The target is bovine Bcl-2-related protein A1.

Target sequence: MTDTEFGYVHGLAEDYLKYVLQIQQPGSKPSKTSRVLQDVASSVQDEVERTLKQCLDKFDVVSVDTARTIFNQVMEKEFEDGIVNWGRIVTIFAFEGILTKKLLGKCIASDMDMCKDISFFVAEFITENTGEWIKQNGGWENGFVKKFETKSGWLTFLEVTGKICETLCRLKQYY

Starting binder: SEDNANKAAREAGKEIAKYVLKNGIDEKEIIKIFKKYPKKYGVSPEHPYLFLLYLFFYLFLYLTQ

The predicted pose of the binder on its target:
Amino acid sequence: MTDTEFGYVHGLAEDYLKYVLQIQQPGSKPSKTSRVLQDVASSVQDEVERTLKQCLDKFDVVSVDTARTIFNQVMEKEFEDGIVNWGRIVTIFAFEGILTKKLLGKCIASDMDMCKDISFFVAEFITENTGEWIKQNGGWENGFVKKFETKSGWLTFLEVTGKICETLCRLKQYY
Amino acid sequence: SEDNANKAAREAGKEIAKYVLKNGIDEKEIIKIFKKYPKKYGVSPEHPYLFLLYLFFYLFLYLTQ
């Protein structure tokens, strides 16, 4: 399976959600790509959740269908300018993780069914909007991993992003 | 509108990222840049949530480019 195929991307998205929900799978180890992705995407997710908590609390995620609608609306607008890079792709995984955490405990579907269903529409979005760019930019194994395997290469940018947003959130409290 | 919030966040994120990459974090200057774009695009105080979310994503995009 090439690393730009839908099944590969669906696997990454599903593995990320299982990581976020702390679901253990006996006898399996995540690939290096999944481990690097889980490290950077969870760091981004945590920083968004920390700095924008009041913003995120306005999303009323009550079903998988609601999660799909919100995900598509937000991500379609984010990607509207047609720009792709690995950092922007990471925000897709961070956002699916945010939505899935908000749905946890509110949906009667099993956690495994929820992860499968959410990761499916996430993989559809990634494939449709970034699949060609990923292919032309080294794929997951040779593009993504090399960009993010060294934590010092991205952690400072995330910290700067978080500090800027934290500062600006304090302003909005006075409106 | 959501379109205005996205446009405002994109332009603010681009300018703030350019500033910070060149000059480092200066809260007064970042606030000054930020305040221009909600006014320019008519972003309502009732819709700050999407603006800030998009701003985070655009900043991470521009800073990791």
């Amino acid at each position: 399976m090439t690393d730009t195929e839908f099944g590969y991307v669906h696997g990454l998205a599903e593995d990320y959600l299982k990581y976020v929900l702390q679901i253990q799978q006996p006898g399996s180890k995540p690939s290096k790509t999944s481990r690097v992705l889980q490290d950077v995407a969870s760091s981004v997710q945590d920083e968004v959740e920390r700095t924008l908590k009041q913003c995120l609390d306005k999303f009323d995620v009550v079903s998988v269908d609601t999660a799909r609608t919100i995900f598509n609306q937000v991500m379609e607008k984010e990607f509207e300018d047609g720009i792709v890079n690995w950092g922007r792709i990471v925000t897709i995984f961070a956002f699916e993780g945010i939505l899935t955490k908000k749905l946890l405990g509110k949906c009667i579907a099993s956690d495994m069914d929820m992860c499968k269903d959410i990761s499916f529409f996430v993989a559809e979005f990634i494939t449709e909007n970034t699949g060609e760019w990923i292919k032309q930019n080294g794929g997951w194994e040779n593009g993504f991993v090399k960009k993010f395997e060294t934590k010092s290469g991205w952690l400072t940018f995330l910290e700067v992003t978080g500090k800027i947003c934290e500062t600006l959130c304090r302003l909005k409290q006075y409106y | 509108s959501e379109d205005n919030a996205n446009k405002a966040a994109r332009e603010a994120g681009k300018e703030i990222a350019k500033y910070v990459l060149k000059n480092g974090i200066d809260e007064k200057e970042i606030i000054k840049i930020f305040k221009k774009y909600p006014k320019k695009y008519g972003v309502s105080p009732e819709h700050p949530y999407l603006f800030l979310l998009y701003l985070f994503f655009y900043l991470f995009l521009y800073l990791t480019q």

All structures and binding outcomes here are computed predictions, with no measurements behind them.

## Step 1: Ile16Pro, Ile25Leu, Tyr49Thr, Phe60Asn

If we introduce these swaps into the binder, we see much looser predicted binding and keep the starting sequence as the working design. The variant cannot be placed reliably, so we have only the old contacts to read. Phe60 sits against target Val44, Gly87, Val90 and Leu158, a greasy site that probably suits asparagine poorly. Proline may also disrupt the binder's first helix.

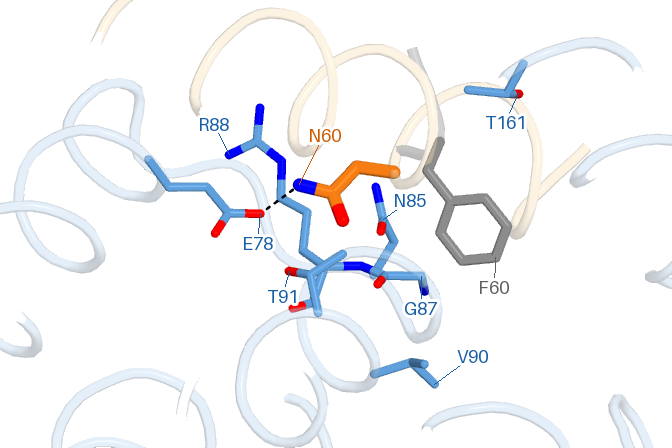
Phe60Asn, with the old side chain gray, the new one orange and target residues, including Gly87, Val90 and Thr91, blue. The close-ups each come from a single predicted structure, whose polar contacts are dashed; some don't hold up in repeat predictions, and the text doesn't count them.

## Step 2: Arg10Asn, Pro48Trp, Gln65Met

With these swaps made, the binder is predicted to bind better, and this becomes the working design. Pro48 had no consistent partner, whereas Trp48 reaches target Tyr175. Met65 rests on target Ile83, and Asn10 hydrogen-bonds to target Asp81. The added hydrophobic contact plausibly helps, though no single swap can take the credit.

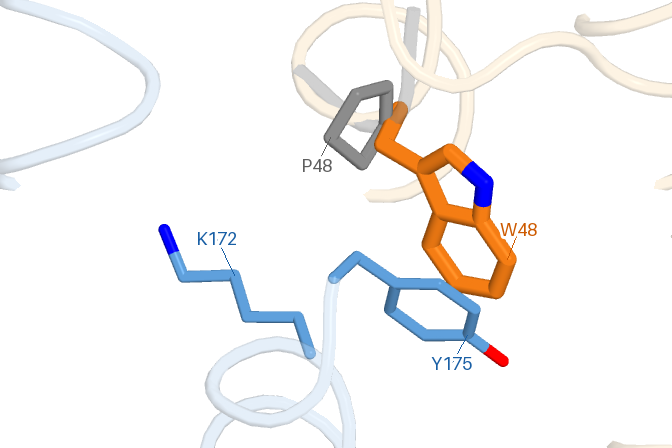
Pro48Trp beside target Lys172 and Tyr175.

## Step 3: Ile25Gln, Tyr49Trp, Tyr54Ile, Phe60Ser

For modelled binding, this set is very harmful, and we leave it behind. Ser60 only grazes target Leu158 and Thr161, vacating the phenylalanine's site, while Ile54 gives up target Val74 and Lys77 for Glu78. Trp49 reaches target Gln73 and Val74, but apparently cannot offset the missing rings.

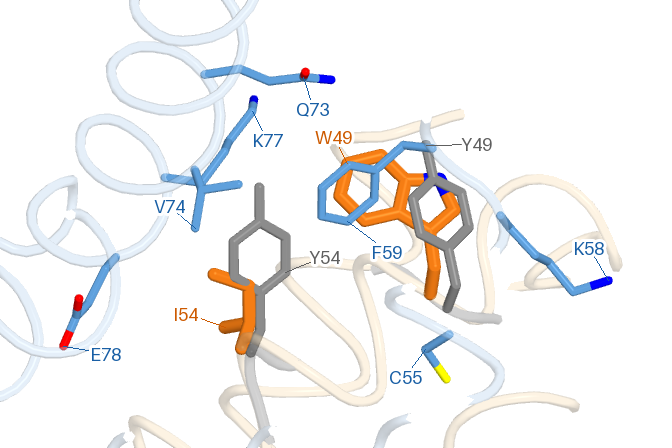
Tyr49Trp and Tyr54Ile with target Cys55, Phe59, Val74 and Glu78.

## Step 4: Asn10Arg, Ile30Val, Leu61Ser

Computed against the working design, these swaps are slightly positive for binding and are carried forward. The restored Arg10 forms a salt bridge with target Asp81. Ser61 trades target Ile83 and Asn85 for Gly87 while keeping Arg88, and Val30 scarcely reaches target Ile164. The charge pair may just outweigh the lost packing.

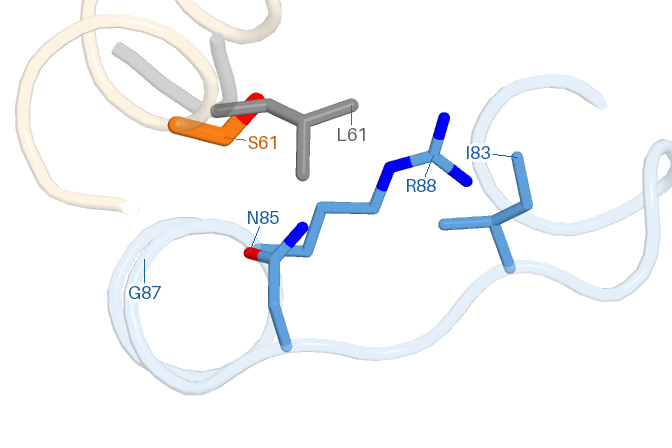
Leu61Ser among target Ile83, Asn85, Gly87 and Arg88.

## Step 5: Asn6Val, Tyr54Phe, Met65Gln

This variant's predicted grip neither tightens nor loosens, so the working design stands. Phe54 loses the hydrogen bond to the target's Val74 backbone but keeps the ring's packing. Val6 also sheds hydrogen bonds, while Gln65 gains one to target Asn85. Either these bonds matter little or the changes cancel.

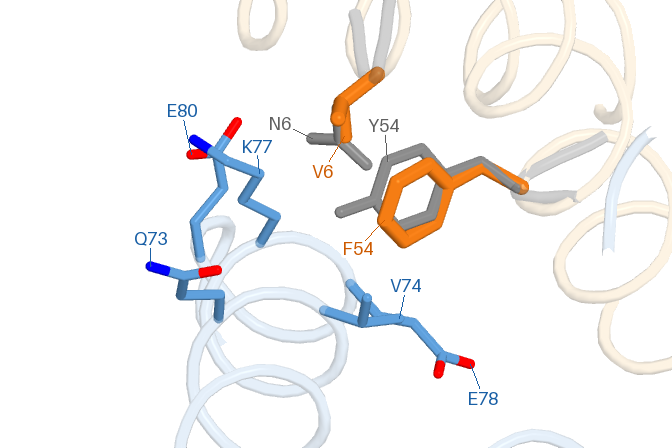
Tyr54Phe and Asn6Val near target Val74, Lys77 and Glu78.

## Step 6: Ile25Phe, Trp48Pro, Tyr49Leu

Assuming the binder acquires these swaps, the complex is expected to be less stable, so they are dropped. Pro48 loses the tryptophan's contact with target Tyr174, a plausible cause. The other positions stay engaged, Leu49 with target Cys55, Leu56 and Phe59, and Phe25 with target Lys163 and Ile164. The binder's Arg10 salt bridge also disappears, which may contribute.

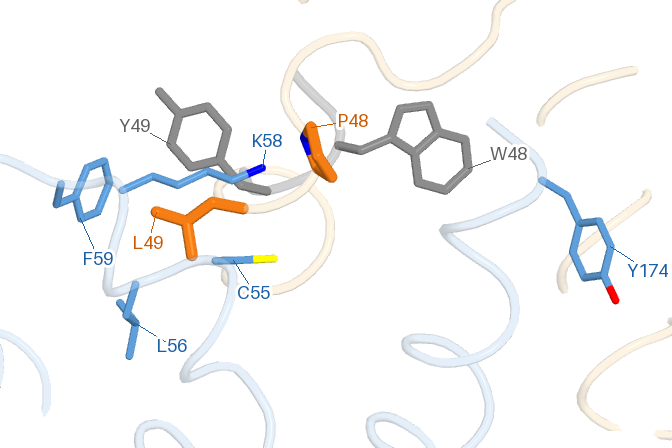
Tyr49Leu and Trp48Pro with target Cys55, Phe59 and Tyr174.

## Step 7: Asn6Tyr, Tyr49Trp, Tyr54Val

Introducing these swaps leaves predicted binding steady and the working design unchanged. Val54 largely withdraws from target Val74 and Lys77, but Tyr6 now lies against both, so one ring may stand in for another. Trp49 keeps the same partners as the tyrosine it replaces.

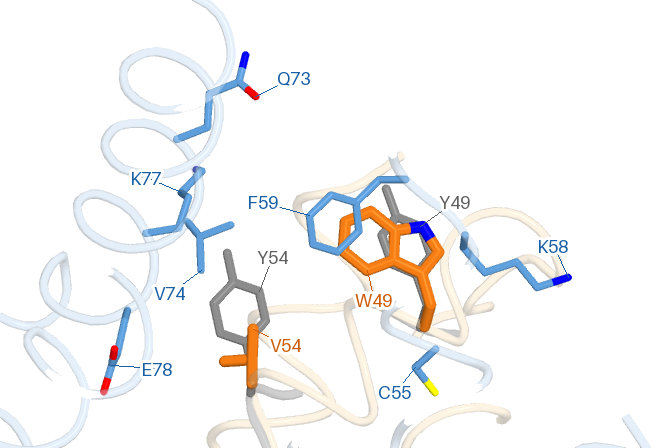
Tyr49Trp and Tyr54Val with target Cys55, Phe59, Val74 and Lys77.

## Step 8: Phe57Leu, Tyr58Phe, Leu63Phe

If these swaps are made, the binder is predicted to bind about equally well, and they are not kept. Leu57 loses target Met75 and Phe95. Phe58, lacking a hydroxyl, loses the hydrogen bond to the target's Glu78 backbone and disengages. Phe63 extends to target Ile164, perhaps compensating.

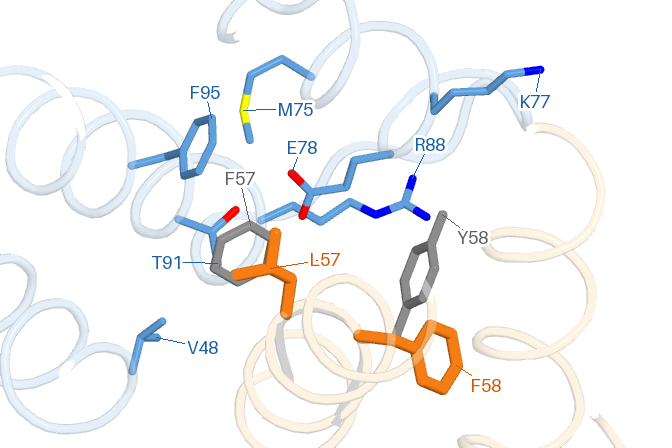
Phe57Leu and Tyr58Phe with target Met75, Glu78, Arg88 and Phe95.

## Step 9: Asp3Trp, Arg10Asp, Tyr49Ile, Phe60Thr

For predicted binding, this combination is severely harmful, and it is discarded. Trp3 forfeits the salt bridge to target Lys77, and Asp10 puts a negative charge beside target Asp81. Thr60 touches target Val44 and Thr91 but no longer Gly87, Val90 or Leu158. Charge repulsion and an underfilled pocket probably compound each other.

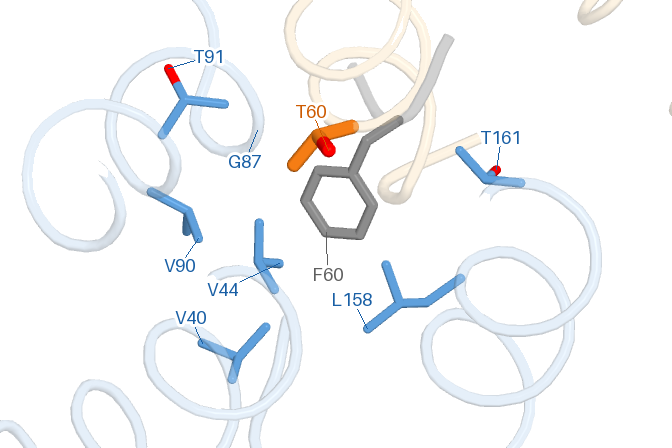
Phe60Thr among target Val44, Val90, Thr91 and Leu158.

## Step 10: Glu27His, Ser61Glu, Met65Trp

Computed against the working design, the outcome is flat for binding, so nothing is carried forward. Glu61 makes a salt bridge with target Arg88 and a hydrogen bond to Asn85, which the binder's Trp65 also touches. His27 hydrogen-bonds to target Thr167. These polar gains may only repay the cost of shedding water.

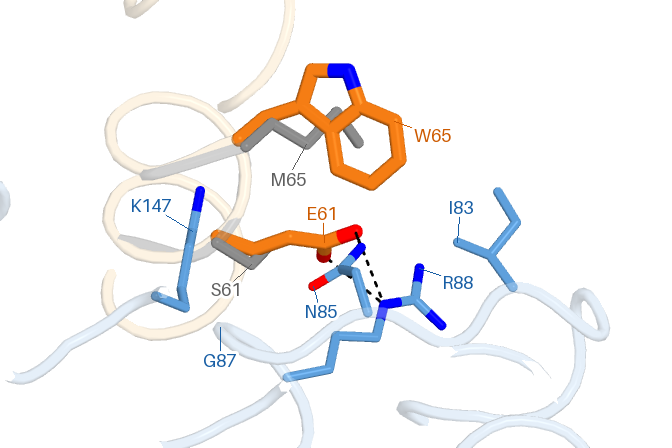
Ser61Glu and Met65Trp near target Asn85, Arg88 and Lys147.

## Step 11: Asp3Glu, Lys28Glu, Phe34Ala

The modelled grip of this variant is essentially unchanged, and the working design stays. Glu3 preserves the salt bridge to target Lys77, and position 28 has no lasting target contact either way. Ala34 keeps target Leu168 but loses Leu171 and Tyr174, suggesting that the ring here is dispensable.

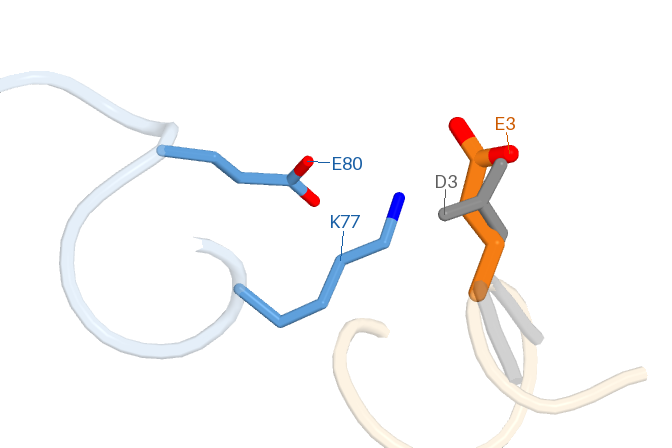
Asp3Glu beside target Lys77 and Glu80.

## Step 12: Glu27Arg, Phe56Asn, Phe60Ile, Ser61Asp

Should the binder acquire these swaps, the predicted complex is less stable, and we set them aside. Phe56 spans target Glu47, Val48, Leu52, Leu158, Thr161 and Cys165, of which asparagine retains only Leu52 and Cys165. Ile60, though hydrophobic, shifts to target Thr91 and Thr161, and Arg27 approaches the like-charged target Arg170. Together these likely outweigh Asp61's new salt bridge to target Arg88.

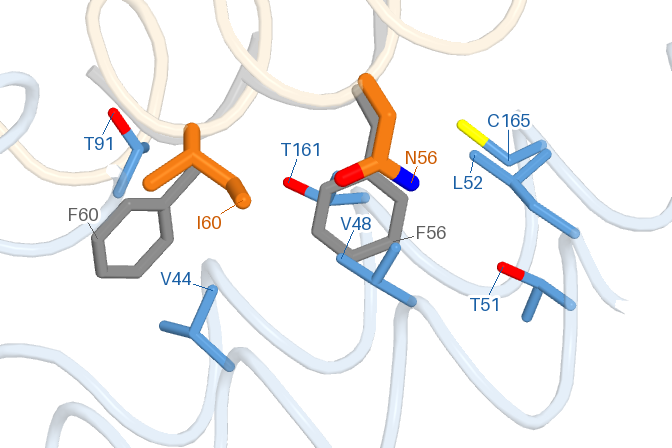
Phe56Asn and Phe60Ile with target Val48, Leu52, Thr91 and Cys165.

## Step 13: Trp48Phe, Phe57Leu, Leu63Phe

If we introduce this set, computed binding holds steady, and we keep the working design. Phe48 still meets target Tyr174, so a smaller aromatic seems adequate. As in step 8, Leu57 loses target Met75 and Phe95 while Phe63 gains target Ile164, so the two swaps may balance.

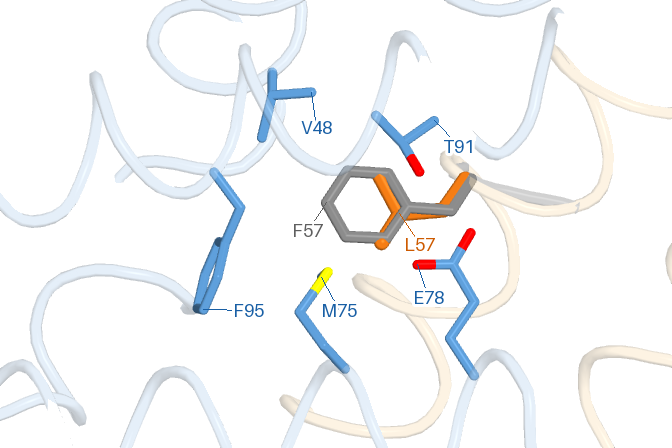
Phe57Leu among target Met75, Glu78, Thr91 and Phe95.

## Step 14: Ile25Phe, Phe34Ala, Pro38Leu, Met65Gln

Once these swaps are made, the binder is expected to bind better, and it becomes the working design. Phe25 exchanges target Val160 for Ile164. With the smaller Ala34, binder Val30 settles against target Ile164 and Leu168, and binder Lys35 against target Leu171. Gln65 remains peripheral. Leu38 has no consistent target contact, but replacing proline may steady the second helix. Ile25Phe and Phe34Ala both appeared earlier in sets that brought no gain, so Leu38 or the combination may be responsible.

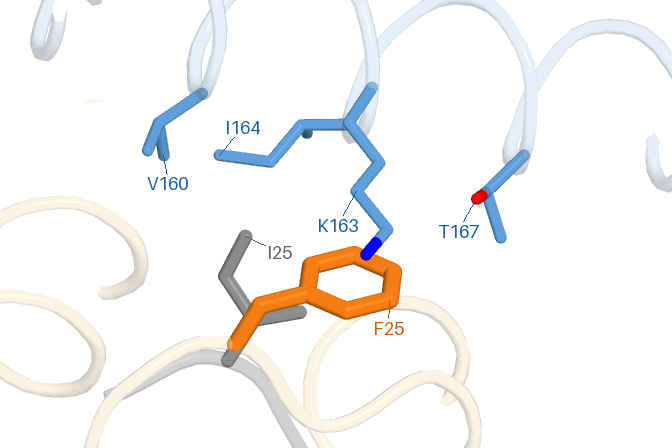
Ile25Phe beside target Val160, Lys163 and Ile164.

## Step 15: Asn6Val, Phe25Tyr, Trp48Tyr, Tyr54Phe

For predicted binding, these swaps are inconsequential, and they are not adopted. Tyr25 adds a hydrogen bond to target Thr167, and Tyr48 one to the target's Leu168 backbone, while Phe54 loses its bond to target Val74. Val6 stays against target Lys77. Each ring is replaced by another, which probably explains the tolerance.

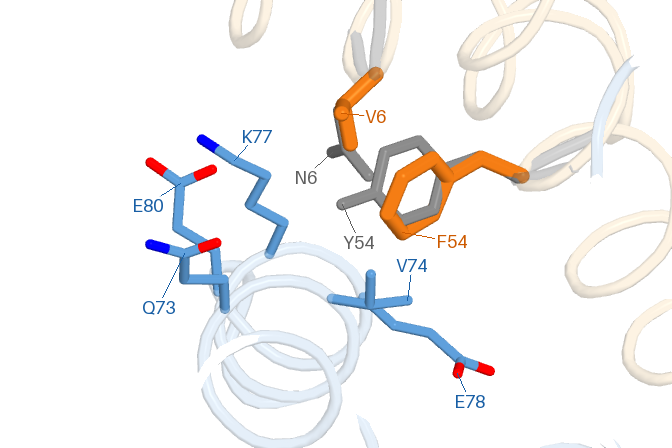
Tyr54Phe and Asn6Val with target Val74, Lys77 and Glu78.

## What the target wants

The best design comes from step 14 and is predicted to bind far better than the start. It carries Ile25Phe, Ile30Val, Phe34Ala, Pro38Leu, Pro48Trp and Leu61Ser.

Final binder: SEDNANKAAREAGKEIAKYVLKNGFDEKEVIKIAKKYLKKYGVSPEHWYLFLLYLFFYLFSYLTQ

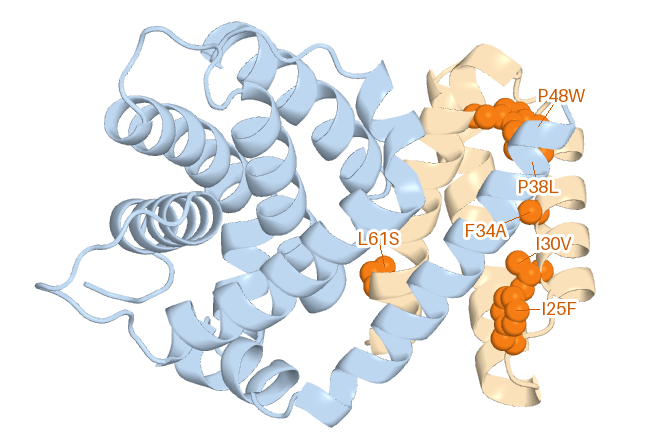
The final complex, with the target pale blue, the binder pale orange and side chains that differ from the start as orange spheres.

The predictions favor a binder whose third helix lays large hydrophobic side chains into the target. Phe60, against target Val44, Val90 and Leu158, has the strongest case: every variant replacing it fares worse, although it never changes alone. Phe56 packs broadly and also looks worth keeping. Aromatics suit positions 48, 49 and 54, while position 57 accepts leucine, at least alongside Phe63.

Around that core, the models favor an acid at binder position 3 for target Lys77, and arginine at 10 for target Asp81. They also favor hydrophobic contact from positions 25, 30 and 31 along the target helix bearing Ile164, Leu168 and Leu171, with alanine sufficient at 34. Binder positions 6, 61 and 65 are permissive, and extra polar bonds there bring no clear gain.

The choices to avoid, each seen within a set of swaps, are smaller or polar residues at 56 and 60, like charges facing target Asp81 or Arg170, and proline at binder positions 16, 48 and perhaps 38.